The starting design was a 65-residue minibinder that laid two helices against the delta subunit of bacterial ATP synthase. Every complex described here was a computer model, and every binding outcome a prediction drawn from it rather than a measurement.

The target sequence: MADLTTLARPYARAAFEYARERNALPPWRNFLLHLSELVALAPVRDLITSPAVKRAERAELLGELASEHPPSGGANLLRLMAENDRLQVLPALAAEFMRLAAMAETTAKVVIETAVPLEKAHSERLIEALSRRLDCKIEAHFEVVPEIIGGVVIRADDHVIDGSIATRLRRLARAMVA

The starting binder: MPSSRSPKEEKERLLKVYEKLMRFYRKEIAKKRKEGKKPGNEEDIAINEAFLAAAEAEYAEILKL

This is the structural model for those sequences.
Amino acid sequence: MADLTTLARPYARAAFEYARERNALPPWRNFLLHLSELVALAPVRDLITSPAVKRAERAELLGELASEHPPSGGANLLRLMAENDRLQVLPALAAEFMRLAAMAETTAKVVIETAVPLEKAHSERLIEALSRRLDCKIEAHFEVVPEIIGGVVIRADDHVIDGSIATRLRRLARAMVA
Amino acid sequence: MPSSRSPKEEKERLLKVYEKLMRFYRKEIAKKRKEGKKPGNEEDIAINEAFLAAAEAEYAEILKL
Repeated sequence: MADLTTLARPYARAAFEYARERNALPPWRNFLLHLSELVALAPVRDLITSPAVKRAERAELLGELASEHPPSGGANLLRLMAENDRLQVLPALAAEFMRLAAMAETTAKVVIETAVPLEKAHSERLIEALSRRLDCKIEAHFEVVPEIIGGVVIRADDHVIDGSIATRLRRLARAMVA
Repeated sequence: MPSSRSPKEEKERLLKVYEKLMRFYRKEIAKKRKEGKKPGNEEDIAINEAFLAAAEAEYAEILKL
């Protein structure tokens, strides 16, 4: 039996990526917050588990209750979750979405060491690749370290880094050296 | 996240949510009665009536706040 946080993660990541690609994080944040508040109400929990209410109707009503104008894709998310009997994970989904959104607003400071200066275009591509892999903005400081035998050394220069971000950064750095 | 709503605003929000729920259940009950003798309709009506009654009772309590 999986806990609600584990079940919510795929939905939260999908909603987050969809919202970020469309620059719609604020309306999605509000939508999911309202859904989370609704599911905390006993009559709403009764609705989403009722054998007397079709799954599609549960999704439709929740969307209407949460917002007069749900964000693009919001109704589709609710329909998908209802079909899979996952509406009860909405509070955990909202919490995970908020965590992902907060991380996206976080800037990770990194130091990038190379044996010779990188061309500007390569530096920009590296920063964008790091940003995509780490799900955050990158503030990079480049240092030339002639003693490096080929490749690039990337290290965190920030005391406030999520452990999973630090792990992915180290993995990415190793892949680039190889 | 800090609440962005005053107690009055929260009360008004809850009243609107319960009003929509009550309307939904009333509509479902009416629809099932109009369909007549389908298997499961009587059970669905009974469930929806119980949920409607609970929502109406809570709505009345919220009005008093």

The binder's first helix set Leu14, Val17, Tyr18, Lys20, Leu21 and Phe24 along a largely nonpolar stretch of the target that included Leu38, Leu41, Pro43, Leu47, Leu61 and Leu65. Its second helix met the target around the loop running from Ser50 to Val53. At either end, binder Arg5 and Lys31 formed salt bridges with target Glu37 and Glu57, respectively. Each mutant was built on the best design so far, the working design, and compared with it.

We began with L21H, at a first-helix leucine that rested against target Pro43 and Leu65. The mutation was predicted to weaken binding sharply, and the starting design stayed. The mutant could not be placed reliably on the target. Histidine brings polar ring nitrogens, which probably found no hydrogen-bonding partners among these hydrocarbon side chains.

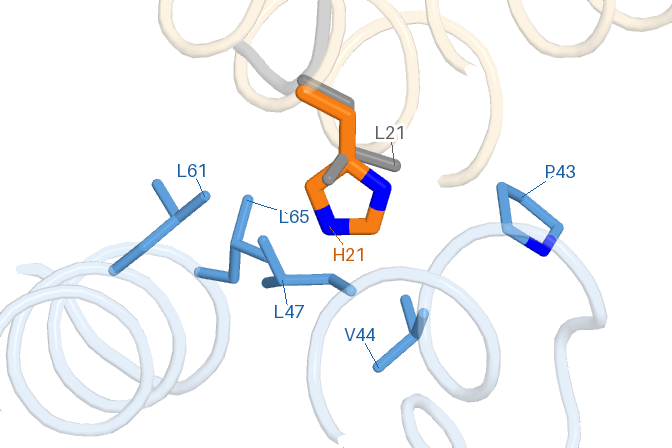
L21H, laid onto the earlier design's pose near target Pro43, Leu47 and Leu65, with the old side chain gray, the new one orange and target residues blue. Each close-up shows one of several predicted models, with close polar atoms joined by dashes; the text follows the consensus of the predictions, so the two can differ.

Y18W/K20F changed two more first-helix residues: Tyr18, which lay against target Pro43, and Lys20, which leaned on target Leu65. Binding was predicted to weaken, and the pair was dropped. No dependable pose emerged. Either larger ring might have crowded the interface, but their effects could not be separated.

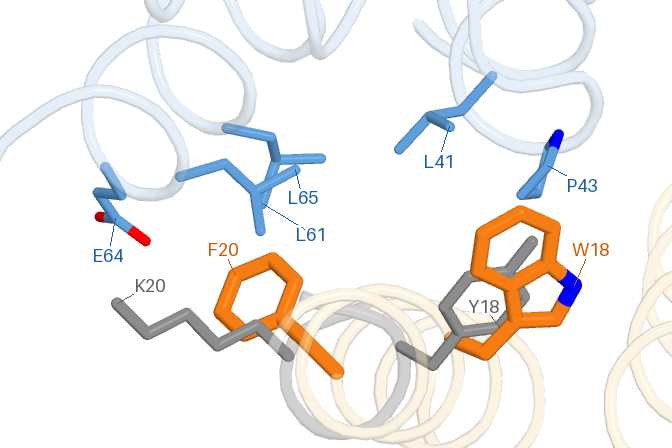
Y18W/K20F, with target Leu41, Pro43, Glu64 and Leu65.

On the second helix, N48L replaced an asparagine that only grazed target Ser50, Ala52 and Val53. The prediction was for much weaker binding, so Asn48 remained. The mutant's placement was uncertain, and such light contacts hardly explained so large a loss. Possibly a compact polar group suited the edge of this loop, where exposed backbone needs water or another polar partner.

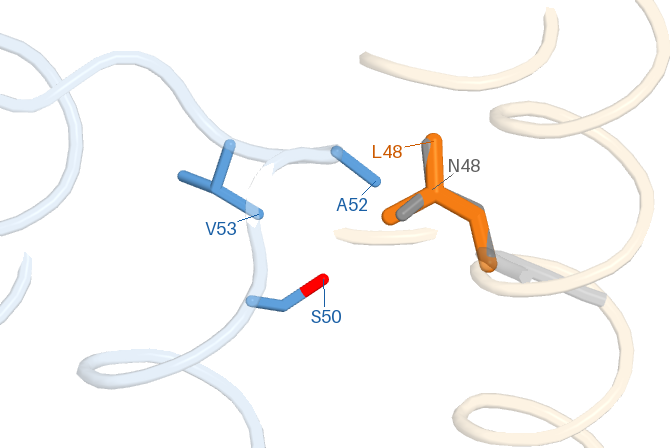
N48L beside target Ser50, Ala52 and Val53.

S3M/A55L altered Ser3 in the binder's N-terminal loop and Ala55 in its second helix, neither of which had a lasting contact with the target. Together they were predicted to strengthen binding, and this mutant became the working design. Leu55 now reached target Pro43, while Met3 made no regular contact and binder Phe51 lost its hold on target Ser50. Extra nonpolar cover for the proline was a plausible reason for the gain, although neither mutation was tested alone.

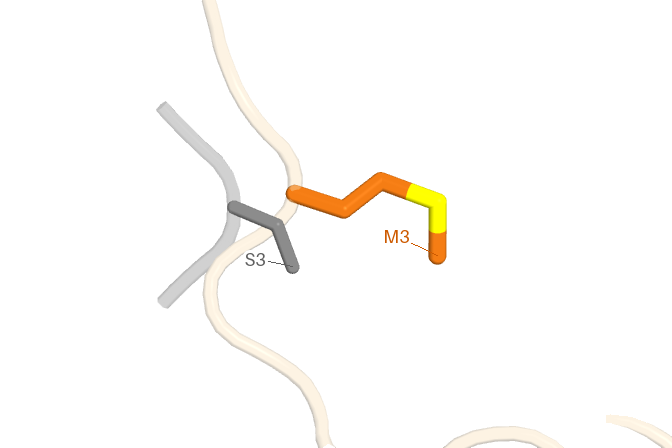
S3M, with no target residue near enough to be drawn.

L14M/L21T returned to the first helix, where Leu14 touched target Leu41 and Leu21 sat against target Pro43. This combination was predicted to weaken binding greatly and was set aside. The model offered no trustworthy arrangement of the two proteins. Threonine is shorter than leucine, partly polar and less comfortable in a helix, so I suspected position 21, though the methionine could have contributed.

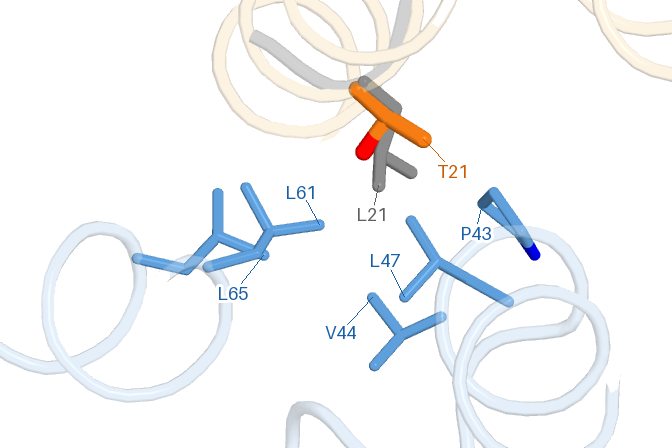
L21T, with target Pro43, Val44, Leu47, Leu61 and Leu65.

R5N/R13H exchanged two arginines. Arg5, in the N-terminal loop, formed the salt bridge to target Glu37, and Arg13, on the first helix, brushed target Glu37, Leu38 and Leu41. Weaker binding was predicted, and both arginines stayed. Neither replacement kept up a contact with the target. Losing positive charge and reach beside the glutamate probably mattered, but the cost could not be assigned to one position.

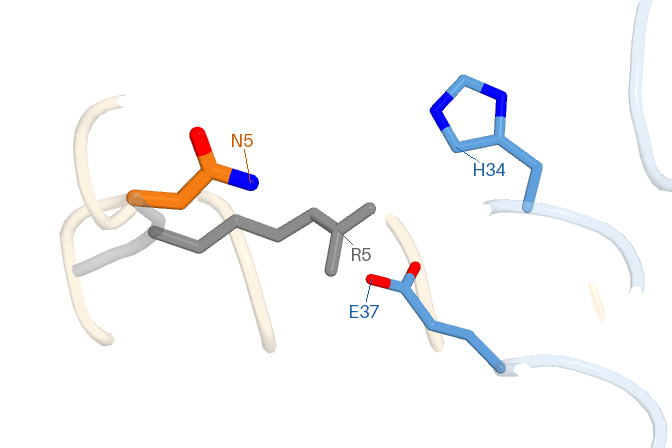
R5N near target His34 and Glu37.

In L14M/E28A, the leucine against target Leu41 was changed along with a first-helix glutamate that sat close to the like-charged target Glu57. Predicted binding was essentially unchanged, and the working design stood. Met14 preserved the Leu41 contact, which pointed further toward threonine as the trouble in L14M/L21T. Ala28 made no sustained contact, and the salt bridge from binder Lys31 to target Glu57 disappeared. Relief from repulsion may have been offset by that loss.

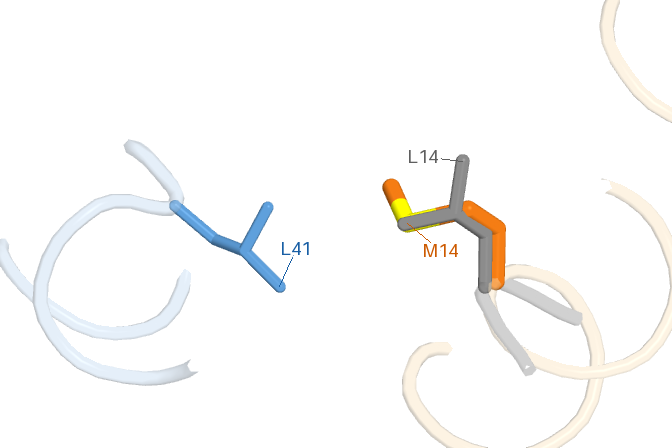
L14M next to target Leu41.

M1Y/F24I involved the terminal Met1, which skimmed target Arg29, and Phe24 on the first helix, whose ring nestled among target Leu47, Val53, Glu57 and Leu61. Binding was predicted to become far weaker, and neither mutation was kept. The mutant had no well-defined position on the target. Phe24 was the likelier source of the loss, since isoleucine, though hydrophobic, lacks the length and flat face to span those residues.

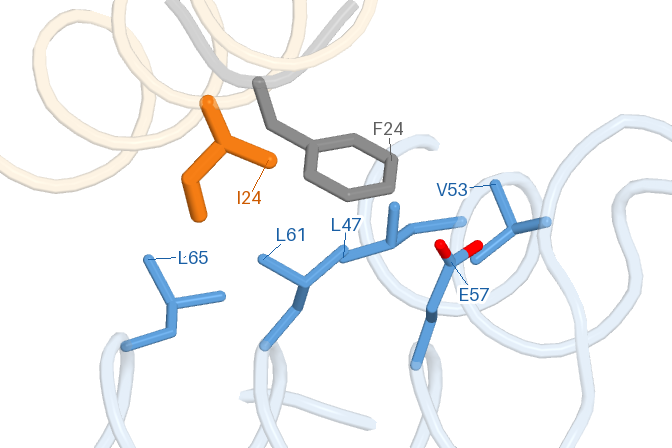
F24I among target Leu47, Val53, Glu57, Leu61 and Leu65.

L21F put an aromatic ring in place of the leucine against target Pro43. It was predicted to weaken binding severely, so leucine stayed. Again the complex could not be modeled with confidence. Taken with the histidine and threonine mutants, this suggested that hydrophobicity alone was insufficient here: the space seemed to call for leucine's size and shape as well.

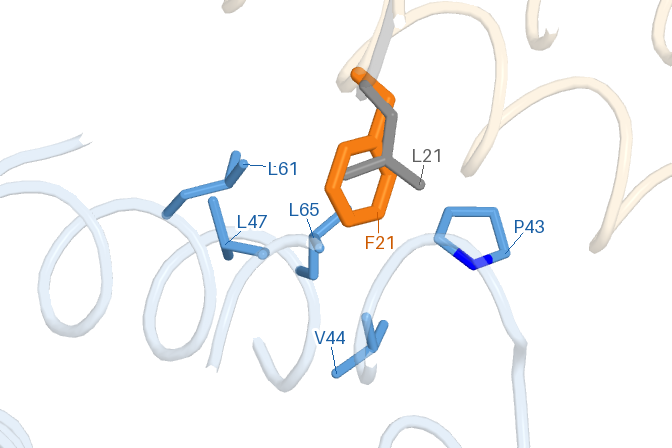
L21F, with target Pro43, Val44, Leu47, Leu61 and Leu65.

K20L changed, on its own, the lysine that leaned on target Leu65. This was predicted to weaken binding, and Lys20 was retained. Leu20 still touched Leu65, so the contacts did not account for the result. Lysine can lend its hydrocarbon stem to a leucine while holding its charge near an acid such as target Glu64. Neither leucine nor the earlier phenylalanine could do both, which was one possible explanation.

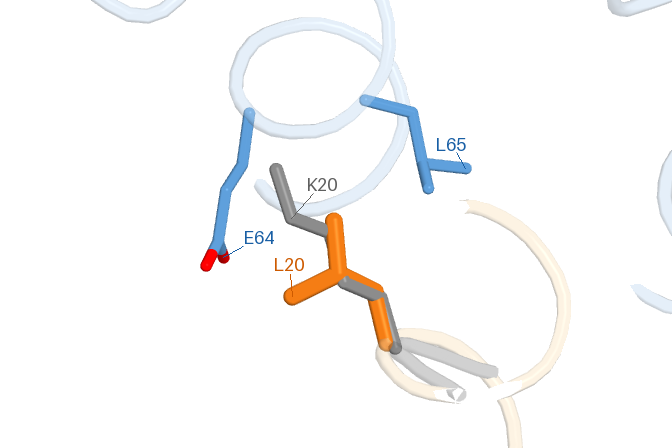
K20L beside target Glu64 and Leu65.

R13K/N48Q made two chemically conservative swaps, at the arginine lightly touching target Glu37, Leu38 and Leu41 and at the asparagine bordering the target's Ala52 loop. A large drop in binding was predicted, and the mutant was discarded. Its pose was unresolved, leaving the cause open. Glutamine is longer than asparagine by just one methylene, but if position 48 was a snug fit, that could have been enough.

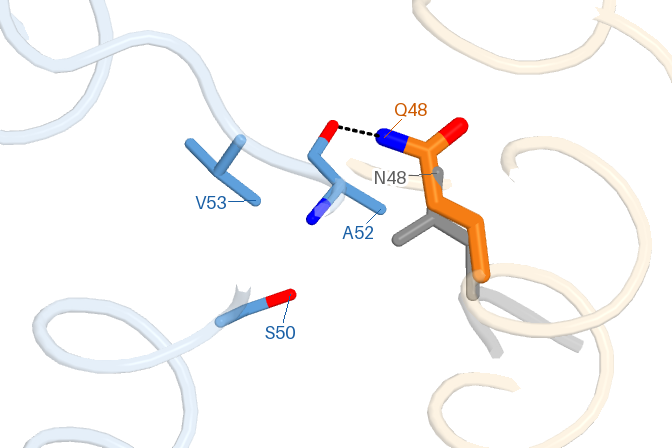
N48Q near target Ser50, Ala52 and Val53.

V17T/N48W changed the same asparagine together with first-helix Val17, which rested on target Leu38. The pair was predicted to weaken binding drastically and went no further. No convincing pose was found. Threonine would have put a hydroxyl against a leucine, and tryptophan a bulky ring against the loop, so either could have been responsible.

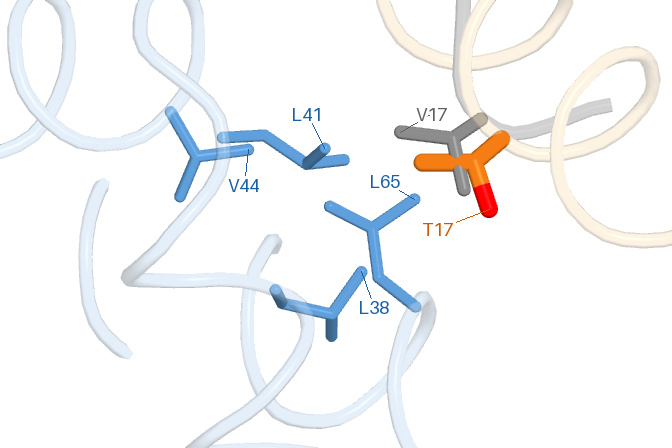
V17T, with target Leu38, Leu41, Val44 and Leu65.

M1N/R13W replaced the methionine that skimmed target Arg29 and the arginine that brushed target Glu37, Leu38 and Leu41. Binding was predicted to strengthen, and both mutations entered the working design. Trp13 settled firmly against those same residues, Asn1 had no persistent contact, and binder Met3 now engaged target Leu33. The broad indole ring probably covered this surface better than arginine, histidine or lysine could, although the change at the terminus may have shared in the gain.

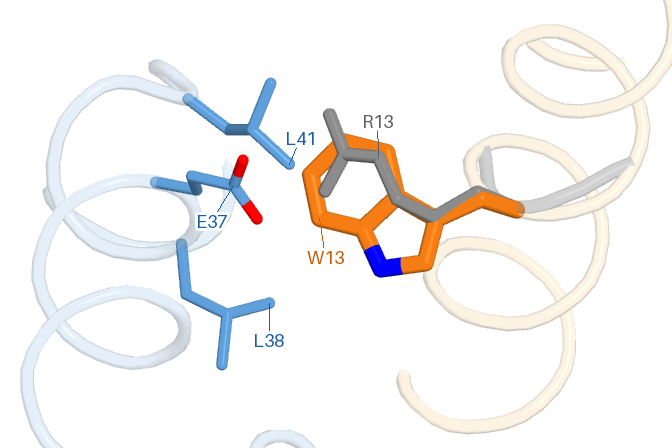
R13W against target Glu37, Leu38 and Leu41.

V17I added a methyl group to the valine resting on target Leu38. It left predicted binding about where it was, and valine was kept. Ile17 held on to Leu38 and also reached target Leu65, but binder Trp13 lost its own contact with Leu38. The two neighbors appeared to trade surface, so the new contact brought no net benefit.

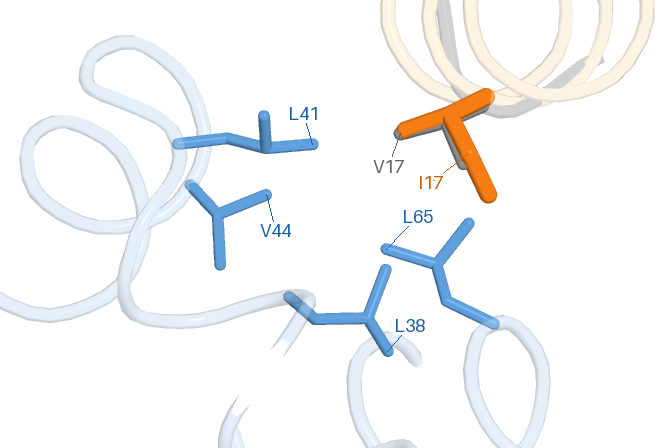
V17I, with target Leu38, Leu41, Val44 and Leu65.

A54S added a hydroxyl to a second-helix alanine that had no consistent contact with the target. The mutation was predicted to strengthen binding and joined the working design. Ser54 did not engage the target either, so the contacts offered no explanation. A subtle effect on how the binder's helices sat was conceivable, but that was only a guess.

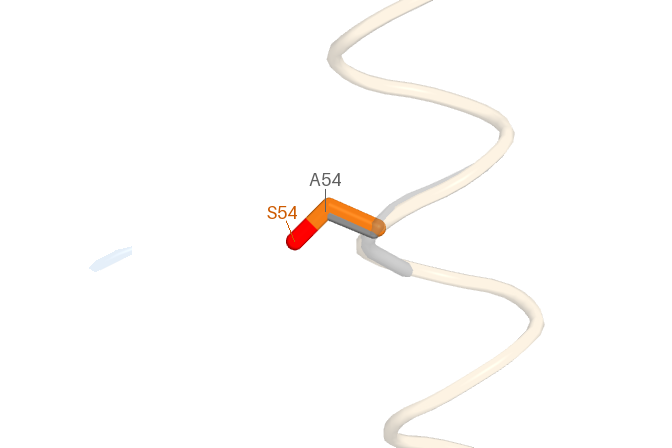
A54S, with no target residue close enough to appear.

E9Q/N48D removed a negative charge from first-helix Glu9, which had no regular target partner, and introduced one at Asn48, which by then grazed target Ala52 and Val53. No appreciable change in binding was predicted, and the working design was left as it was. Gln9 stayed clear of the target, Asp48 kept the same light contacts, and binder Lys32 gained a hydrogen bond to the backbone of target Ala52. Aspartate closely matches asparagine in size and shape and is also polar, which may be why it was tolerated when mutants carrying leucine, glutamine or tryptophan were not.

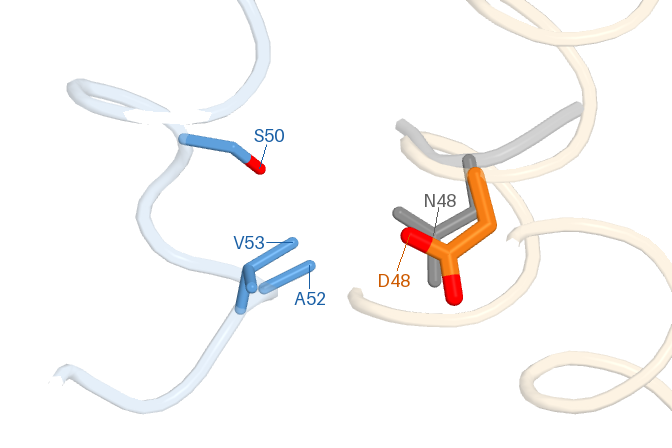
N48D beside target Ser50, Ala52 and Val53.

P2L/R23K changed Pro2 in the N-terminal loop and Arg23 on the first helix, both without stable target contacts. Binding was predicted to stay much the same, so neither was adopted. Leu2 made glancing contact with target Leu33 and Ser36, while Lys23 found no partner. A light touch from a presumably flexible end seemed to add little.

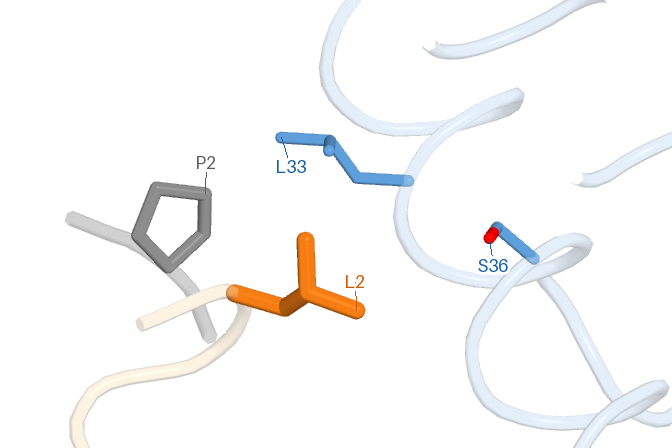
P2L near target Leu33 and Ser36, with the old binder laid onto the new pose.

The best design overall therefore carried M1N/S3M/R13W/A54S/A55L. It was predicted to bind far more strongly than the starting design, and its interface was modeled with confidence.

Its sequence: NPMSRSPKEEKEWLLKVYEKLMRFYRKEIAKKRKEGKKPGNEEDIAINEAFLASLEAEYAEILKL

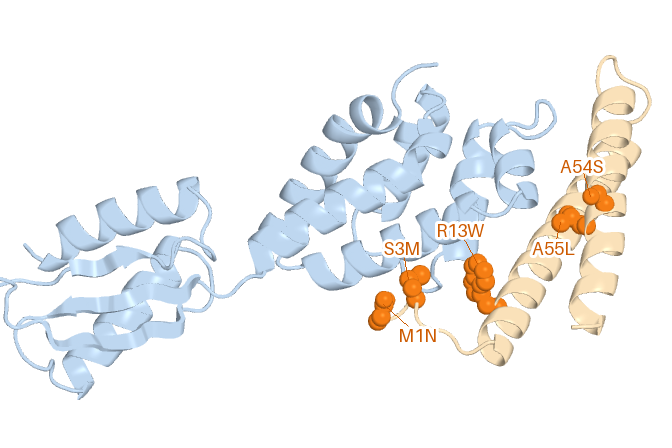
The whole final complex, with the target pale blue, the binder pale orange and the side chains that differ from the start shown as orange spheres.

So what did this target want from a binder? The predictions favored a closely fitted nonpolar face on the first helix. That meant leucine at binder position 21 against target Pro43 and, apparently, phenylalanine at 24 among target Leu47, Val53, Glu57 and Leu61. Leucine or methionine served at 14, valine or isoleucine at 17, and Tyr18 remained beside the target's proline. The favored designs extended this face with Trp13 over target Glu37, Leu38 and Leu41, Leu55 on target Pro43, and Met3 along target Leu33, His34 and Glu37, though each arrived with a companion mutation.

Around the edges, the predictions favored lysine at binder position 20, a compact asparagine or aspartate at 48 and, for reasons unknown, serine at 54. The best design also kept the salt bridges from Arg5 and Lys31 to the target's glutamates, with binder Asp44 and Ile47 against target Ala52 and binder Phe51 against target Asp46. The changes to avoid, by these predictions, were polar or aromatic residues at 21, hydrophobic replacements at 20, nonpolar or longer side chains at 48, and probably shrinking Phe24 or giving up the arginine at 5.